Biochemist: A methionine, with its long, flexible, greasy side chain, sits in the tail of our target, a 2-amino-4-hydroxy-6-hydroxymethyldihydropteridine diphosphokinase from Chloroflexota.

The target sequence, possibly one domain of the protein, is: MIAYLSIGTNTNHRANIEAALNLLRQQVTVTAVSDIHEFADHRGGALVYWNLAVAIETDLTQEALKRDVLRQIERTLGRDRSSELVTIDLDIVMFDGKSTPDIELDHVAIPLAEIMPSS

The binder is a nanobody, starting as: QVKLEESGGGLVQAGGSLRLSCAASGRTDDLFAMGWFRQTPGKERELVAAINLRRGSTHYADSVKGRFTISRDNAKSTVYLQMNSLKPEDTAVYYCAALDRETLSLYWGPGTQVTVSS

Co-folded model of the target and the binder:
């Protein structure tokens, strides 16, 4: 199955993205990685986000990928959901040809366009 | 299907301006993002500018911020790239791209050459 992930951070940007990609590659086959793009916080916060998109191949279900891989990476990198700091955020935005509404957000759509196959 | 066609490329002296157009035809109602990429020989395509067709927000590569402006004419399914203060390093083939929410497909135009002379 093919999945597309959106990855973002608003602190220690390069180190957190590199650590997240290294951890992700230990768990799933990464087939494409977009360039990193800078965005303002879409919710109006002051901290700048760096975002990218990643394509992966996996035999995991969508729920298992989220629970056992993505949330574990966020925990390993110290994501504190009560803080305005986002060390890392990894979201599934497309799984097996089905997208979420978040695909229309700028910080998701723009990096994703770099790695999606041409039709 | 969606079809994209660029126009407006050409030769211009450094410091000059060009305006690129990208017309989308076919099933355009579900396009949610459009943008411009560019490519020089031997390099990967890089994002230049993008526009969210639902929200109107724009995004630019650092190398073009303040010089390039992306816009859309919703009535004509057309996006534009106004390129001001052009530099020789802006020389590339410029490609229009579009994302379709329903098919989740990325469409590309055939590209238009922009050449900026010193």

Structural biologist: Every structure and outcome here is computed, and none is measured. Numbering runs sequentially along each chain and follows no antibody scheme. Each step mutates the parent, meaning the best design so far.

Biochemist: The first step is A50M+S57Y+L99H, spanning CDR2 and CDR3. What do the old residues touch?

Structural biologist: The starting nanobody has no reliable placement on the target, so its contacts are unknown. The mutant is predicted to bind worse. Its placement is also uncertain, leaving no structural explanation.

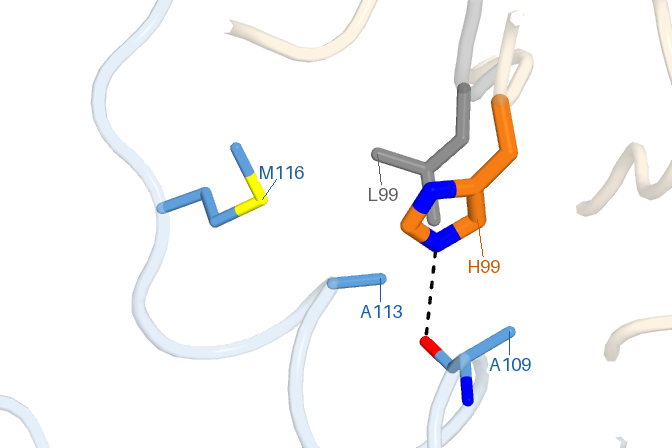
L99H is shown with target Ala109, Ala113 and Met116, the old side chain in gray, the new in orange and the target's residues in blue. The close-ups each come from a single predicted structure, whose polar contacts are dashed; the text follows the consensus of the predictions, so the two can differ.

Biochemist: What about L104G, which removes a CDR3 side chain?

Structural biologist: Predicted binding is worse. Glycine gives up hydrophobic surface and may loosen the loop, but without a dependable complex that is conjecture.

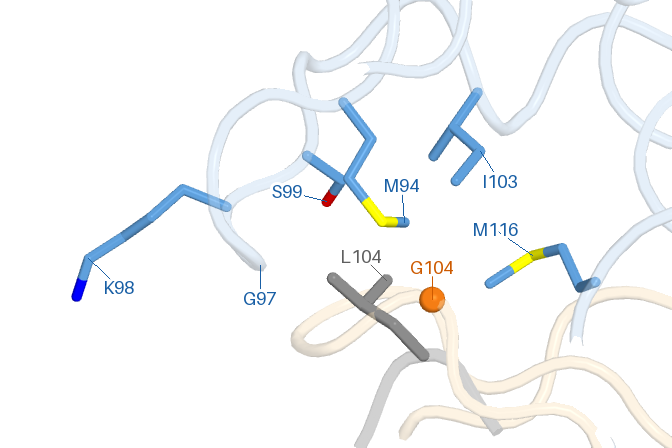
L104G appears with target Met94, Ser99, Ile103 and Met116.

Biochemist: And R54H+L99K, taking a positive charge from CDR2 and adding one to CDR3?

Structural biologist: That pair is expected to bind worse than the parent. It finds no clear docking position, and neither mutation can be blamed individually.

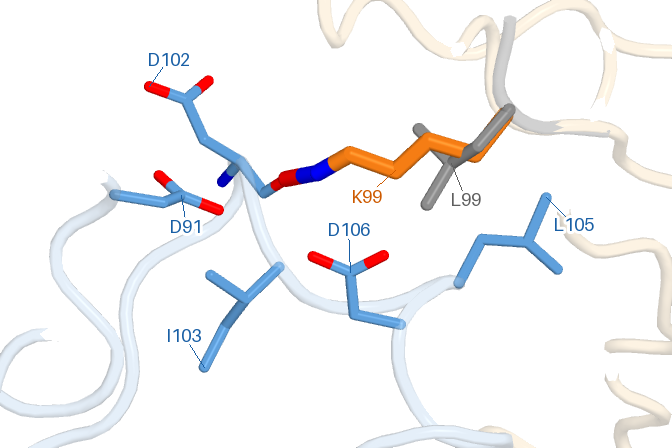
L99K is drawn with target Asp91, Asp102 and Asp106, the old binder laid onto the new pose.

Biochemist: N52F+L106R makes CDR2 more aromatic and CDR3 more charged. How does it fare?

Structural biologist: It too is predicted to bind worse, with an orientation too uncertain to say why.

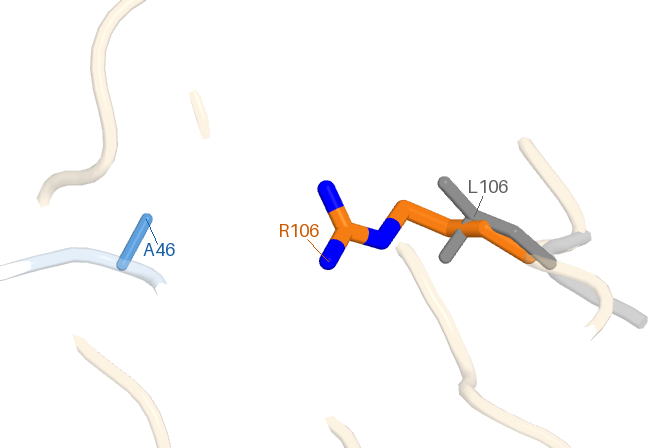
L106R is drawn with target Ala46, the old binder superimposed on the new pose.

Biochemist: What happens with R101Y+L106Q+Y107T, all in CDR3?

Structural biologist: Modelled binding is worse, and there are no trustworthy contacts to interpret. The starting sequence remains the parent.

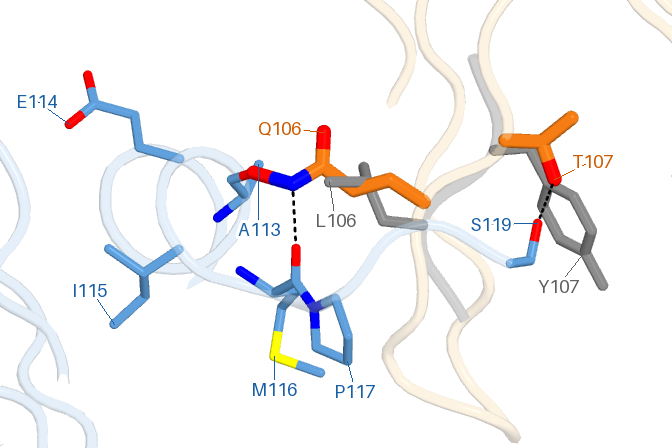
L106Q+Y107T is shown with target Ala113, Met116, Pro117 and Ser119.

Biochemist: And L99F, exchanging a CDR3 leucine for an aromatic ring?

Structural biologist: This is predicted to bind better and becomes the parent. The nanobody now takes a definite position, with its Phe99 against target Ile103, Leu112 and Met116. The broader ring probably fills this hydrophobic patch more fully than leucine. Histidine and lysine would suit it less, though both came with other mutations.

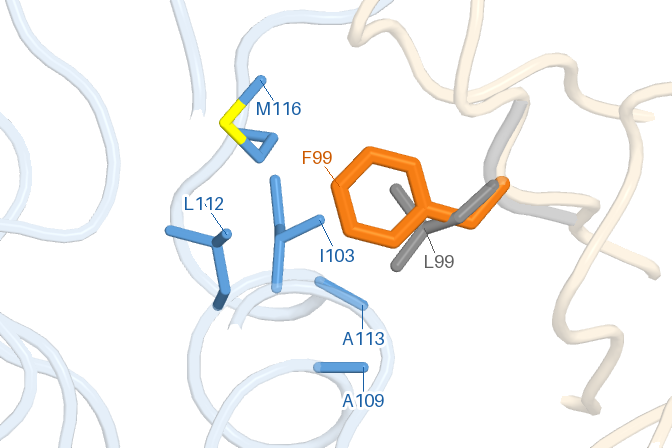
L99F appears with target Ile103, Leu112 and Met116.

Biochemist: Next comes S57D+Y107M. What do those positions do?

Structural biologist: In CDR2, Ser57 hydrogen-bonds to target Asp106, while Tyr107 in CDR3 rests on target Ser119. The mutant is predicted to bind far worse and loses its defined placement. Aspartate beside aspartate suggests charge repulsion, but removing the tyrosine ring may also matter.

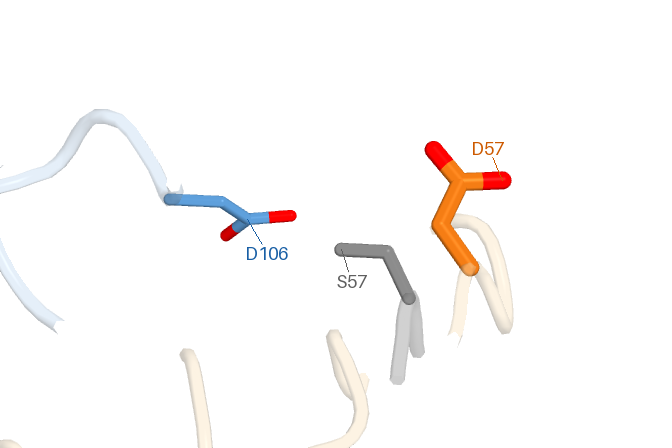
S57D is shown with target Asp106.

Biochemist: What does L106V do in CDR3?

Structural biologist: Binder Leu106 lies against target Ala113 and Met116, and its backbone hydrogen-bonds with that of target Ser119. Valine makes predicted binding worse, and the docking becomes uncertain. Being shorter and branched close to the backbone, it may fail to reach that nonpolar surface.

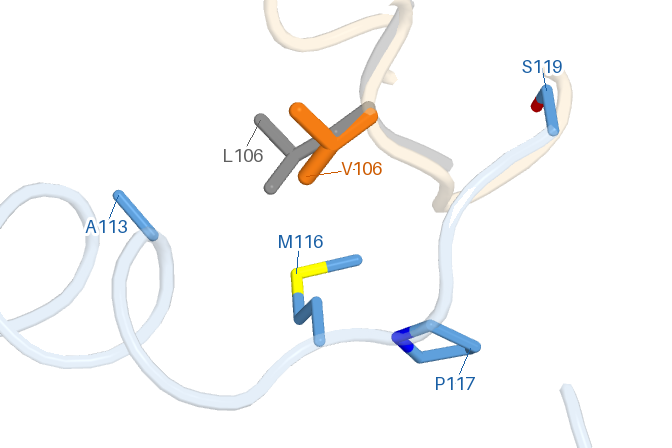
L106V appears with target Ala113, Met116, Pro117 and Ser119.

Biochemist: How about H59P in CDR2?

Structural biologist: The histidine hydrogen-bonds to target His37 and leans on target Phe39 and Ile110. With proline, the design is expected to bind far worse, and no reliable complex emerges. Proline cannot supply that hydrogen bond and may also distort the binder's strand.

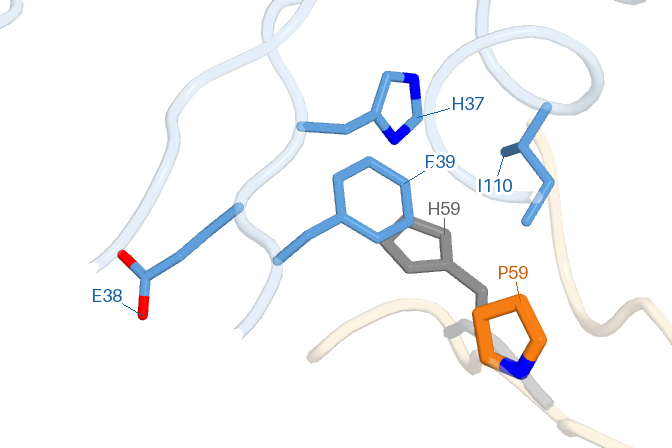
H59P is drawn with target His37, Glu38, Phe39 and Ile110.

Biochemist: And L104F, back in CDR3?

Structural biologist: Binder Leu104 touches target Met94, Lys98 and Ser99. The mutant is predicted to bind better, so it is carried forward. The ring keeps target Met94 and reaches Tyr4, Leu112, Met116 and Pro117, plausibly burying more hydrophobic surface. Nearby, binder Leu106 gains a backbone hydrogen bond with target Pro117, although some contact with target Ser118 and Ser119 is lost.

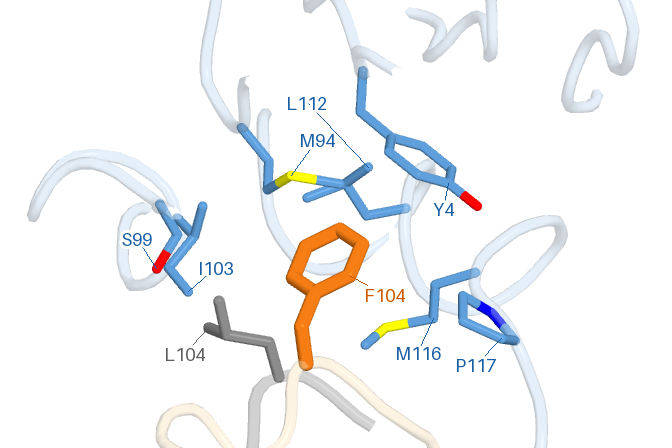
L104F is shown with target Tyr4, Met94, Leu112, Met116 and Pro117.

Biochemist: F32L+R54G shrinks a residue in each of CDR1 and CDR2. What follows?

Structural biologist: Binder Phe32 contacts target Ile103 and Glu104, while binder Arg54 only grazes that glutamate. Predicted binding is far better, making this the parent. Leu32 keeps target Glu104, and Gly54 has no lasting contact. Elsewhere, framework Phe37 meets target Glu114, and binder Phe99 trades target Ala113 for Ile103. Less bulk may let the nanobody settle differently, but neither mutation can take the credit alone.

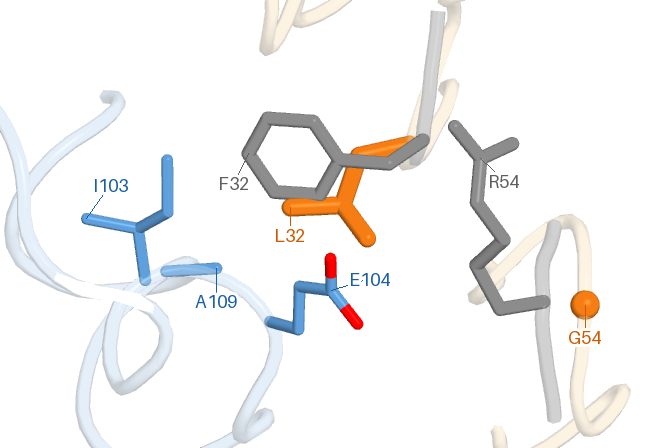
F32L+R54G appears with target Ile103, Glu104 and Ala109.

Biochemist: What about L106M?

Structural biologist: The binder's leucine covers target Ala113 and Met116, pairing its backbone with target Pro117 and Ser119. Methionine is predicted to bind about equally well, so the parent stays. All those contacts persist, and binder Arg101 now touches target Glu104. Unlike valine, methionine seems long enough to do leucine's job.

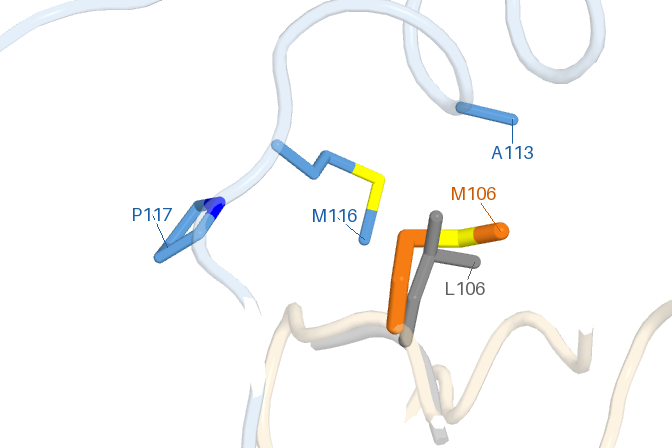
L106M is drawn with target Ala113, Met116 and Pro117.

Biochemist: And A33V in CDR1?

Structural biologist: The alanine makes no consistent contact with the target. Valine is predicted to bind worse, even though it reaches target Ala109 and binder Leu32 gains target Ile103 and Ala109. Meanwhile, binder Phe37, Phe99 and Phe104 lose target Ala113, Ala109 and Tyr4, respectively. The new packing may come at the expense of more useful aromatic contacts.

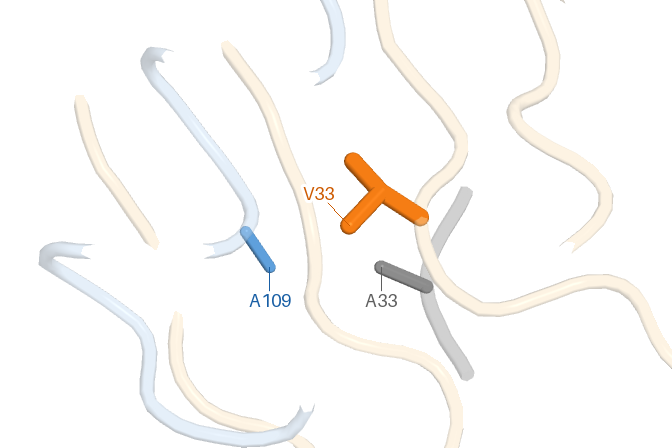
A33V is shown with target Ala109.

Biochemist: How does L31F+A33V+L106M compare with the parent?

Structural biologist: In CDR1, neither Leu31 nor Ala33 steadily touches the target, while binder Leu106 holds target Ala113, Met116 and the tail's backbone. The combination is predicted to bind better, and all three mutations are kept. Binder Val33 meets target Ala109, Met106 preserves leucine's contacts, and Phe31 finds no stable partner. Phe31 might reshape CDR1 to accommodate valine, but it is never tried alone, and the contacts do not explain the gain.

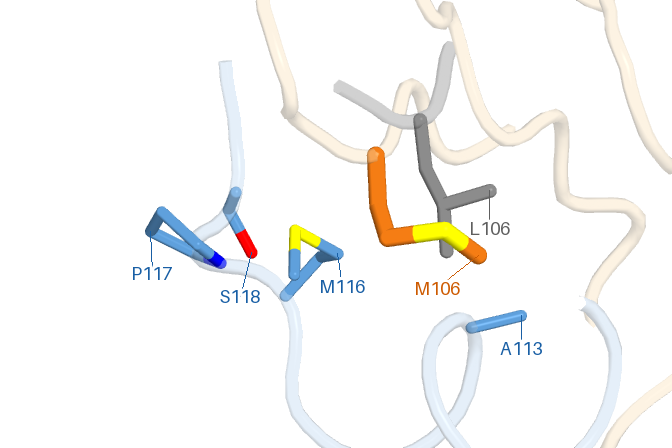
L106M appears with target Ala113, Met116, Pro117 and Ser118.

Biochemist: What does S105P do in CDR3?

Structural biologist: The serine sits against target Ser119. With proline, computed binding is far worse. That contact survives, and binder Phe104 gains target Met116, while binder His59 loses its packing against target His37. Such modest shifts hardly account for the drop, but proline may strain the backbone beside the stretch that pairs with the target's tail.

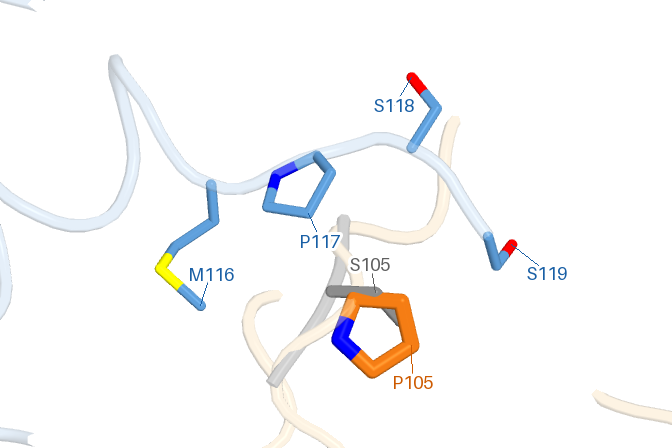
S105P is drawn with target Met116, Pro117, Ser118 and Ser119.

Biochemist: And N52R+H59Q+S105N, across CDR2 and CDR3?

Structural biologist: Binder Asn52 hydrogen-bonds to target Asp106 and the backbone of target Glu104. Binder His59 engages target His37, Phe39 and Ile110, and binder Ser105 touches target Ser119. The mutant is predicted to bind far worse. Yet Arg52 forms salt bridges with target Glu104 and Asp106, Gln59 keeps histidine's partners and adds the backbone of target Glu38, and Asn105 keeps serine's contact. Binder Leu32 does lose target Glu104. Burying a bulky charge may cost more than the bridges return, but the contacts single out no cause.

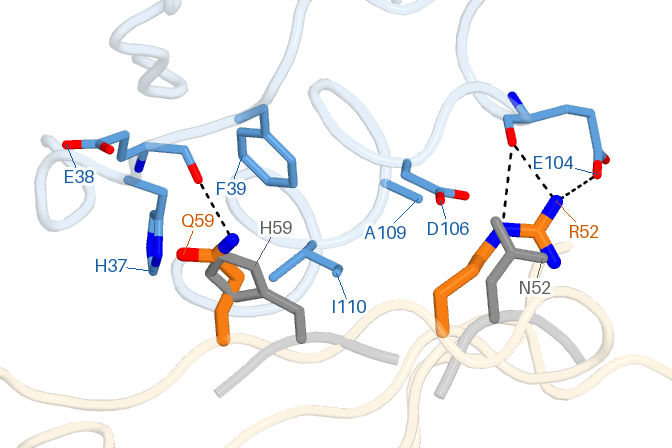
N52R+H59Q is shown with target His37, Phe39, Glu104, Asp106 and Ile110.

Biochemist: What about A50V+N52L+F104L?

Structural biologist: In CDR2, Ala50 touches target Ile110 and Asn52 makes the hydrogen bonds just described. Binder Phe104 now lies against target Met94, Gly97, Ser99 and Ile103. Predicted binding is essentially unchanged, so the parent stands. Val50 keeps target Ile110, Leu52 exchanges hydrogen bonds for packing against target Asp106 and Ile110, and Leu104 retains only target Met94 and Ser99. Gains and losses may be cancelling.

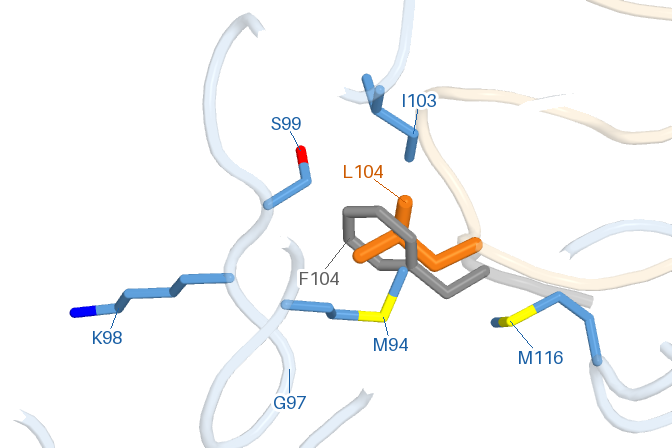
F104L appears with target Met94, Gly97, Ser99 and Ile103.

Biochemist: Which design comes out best overall?

Structural biologist: The one carrying L31F+F32L+A33V+R54G+L99F+L104F+L106M. It is predicted to bind far better than the start, with a confidently modelled interface.

Its sequence is: QVKLEESGGGLVQAGGSLRLSCAASGRTDDFLVMGWFRQTPGKERELVAAINLGRGSTHYADSVKGRFTISRDNAKSTVYLQMNSLKPEDTAVYYCAAFDRETFSMYWGPGTQVTVSS

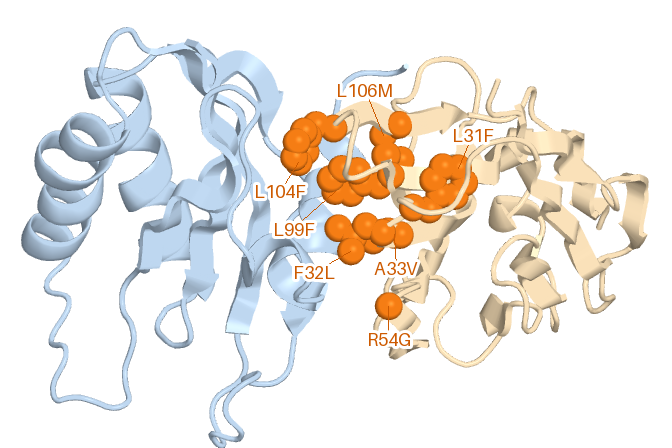
The whole final complex is shown with the target in pale blue, the binder in pale orange and the side chains that differ from the start as orange spheres.

Biochemist: So what does this target want from a binder?

Structural biologist: The predictions favor a hydrophobic CDR3. Phenylalanine at binder position 99 covers target Leu112, Ala113 and Met116. Another at 104 covers target Met94 and Ile103, though leucine is tolerated there alongside other mutations. Binder position 106 suits leucine or methionine, with its backbone paired to target Pro117 and Ser119.

Around that core, they favor polar partners for the target's acids: binder Asn52, Arg55 and Ser57 at target Asp106, and binder Arg101 at target Glu104. Binder His59 spans target His37, Phe39 and Ile110. Smaller residues at binder positions 32 and 54 are favored as a pair, and Val33 only in the company of Phe31 and Met106.

On the binder, the predictions argue against proline at 59 or 105, valine at 106 and, less certainly, an acid at 57 or arginine at 52. Extra contacts, even salt bridges, do not by themselves mean better predicted binding.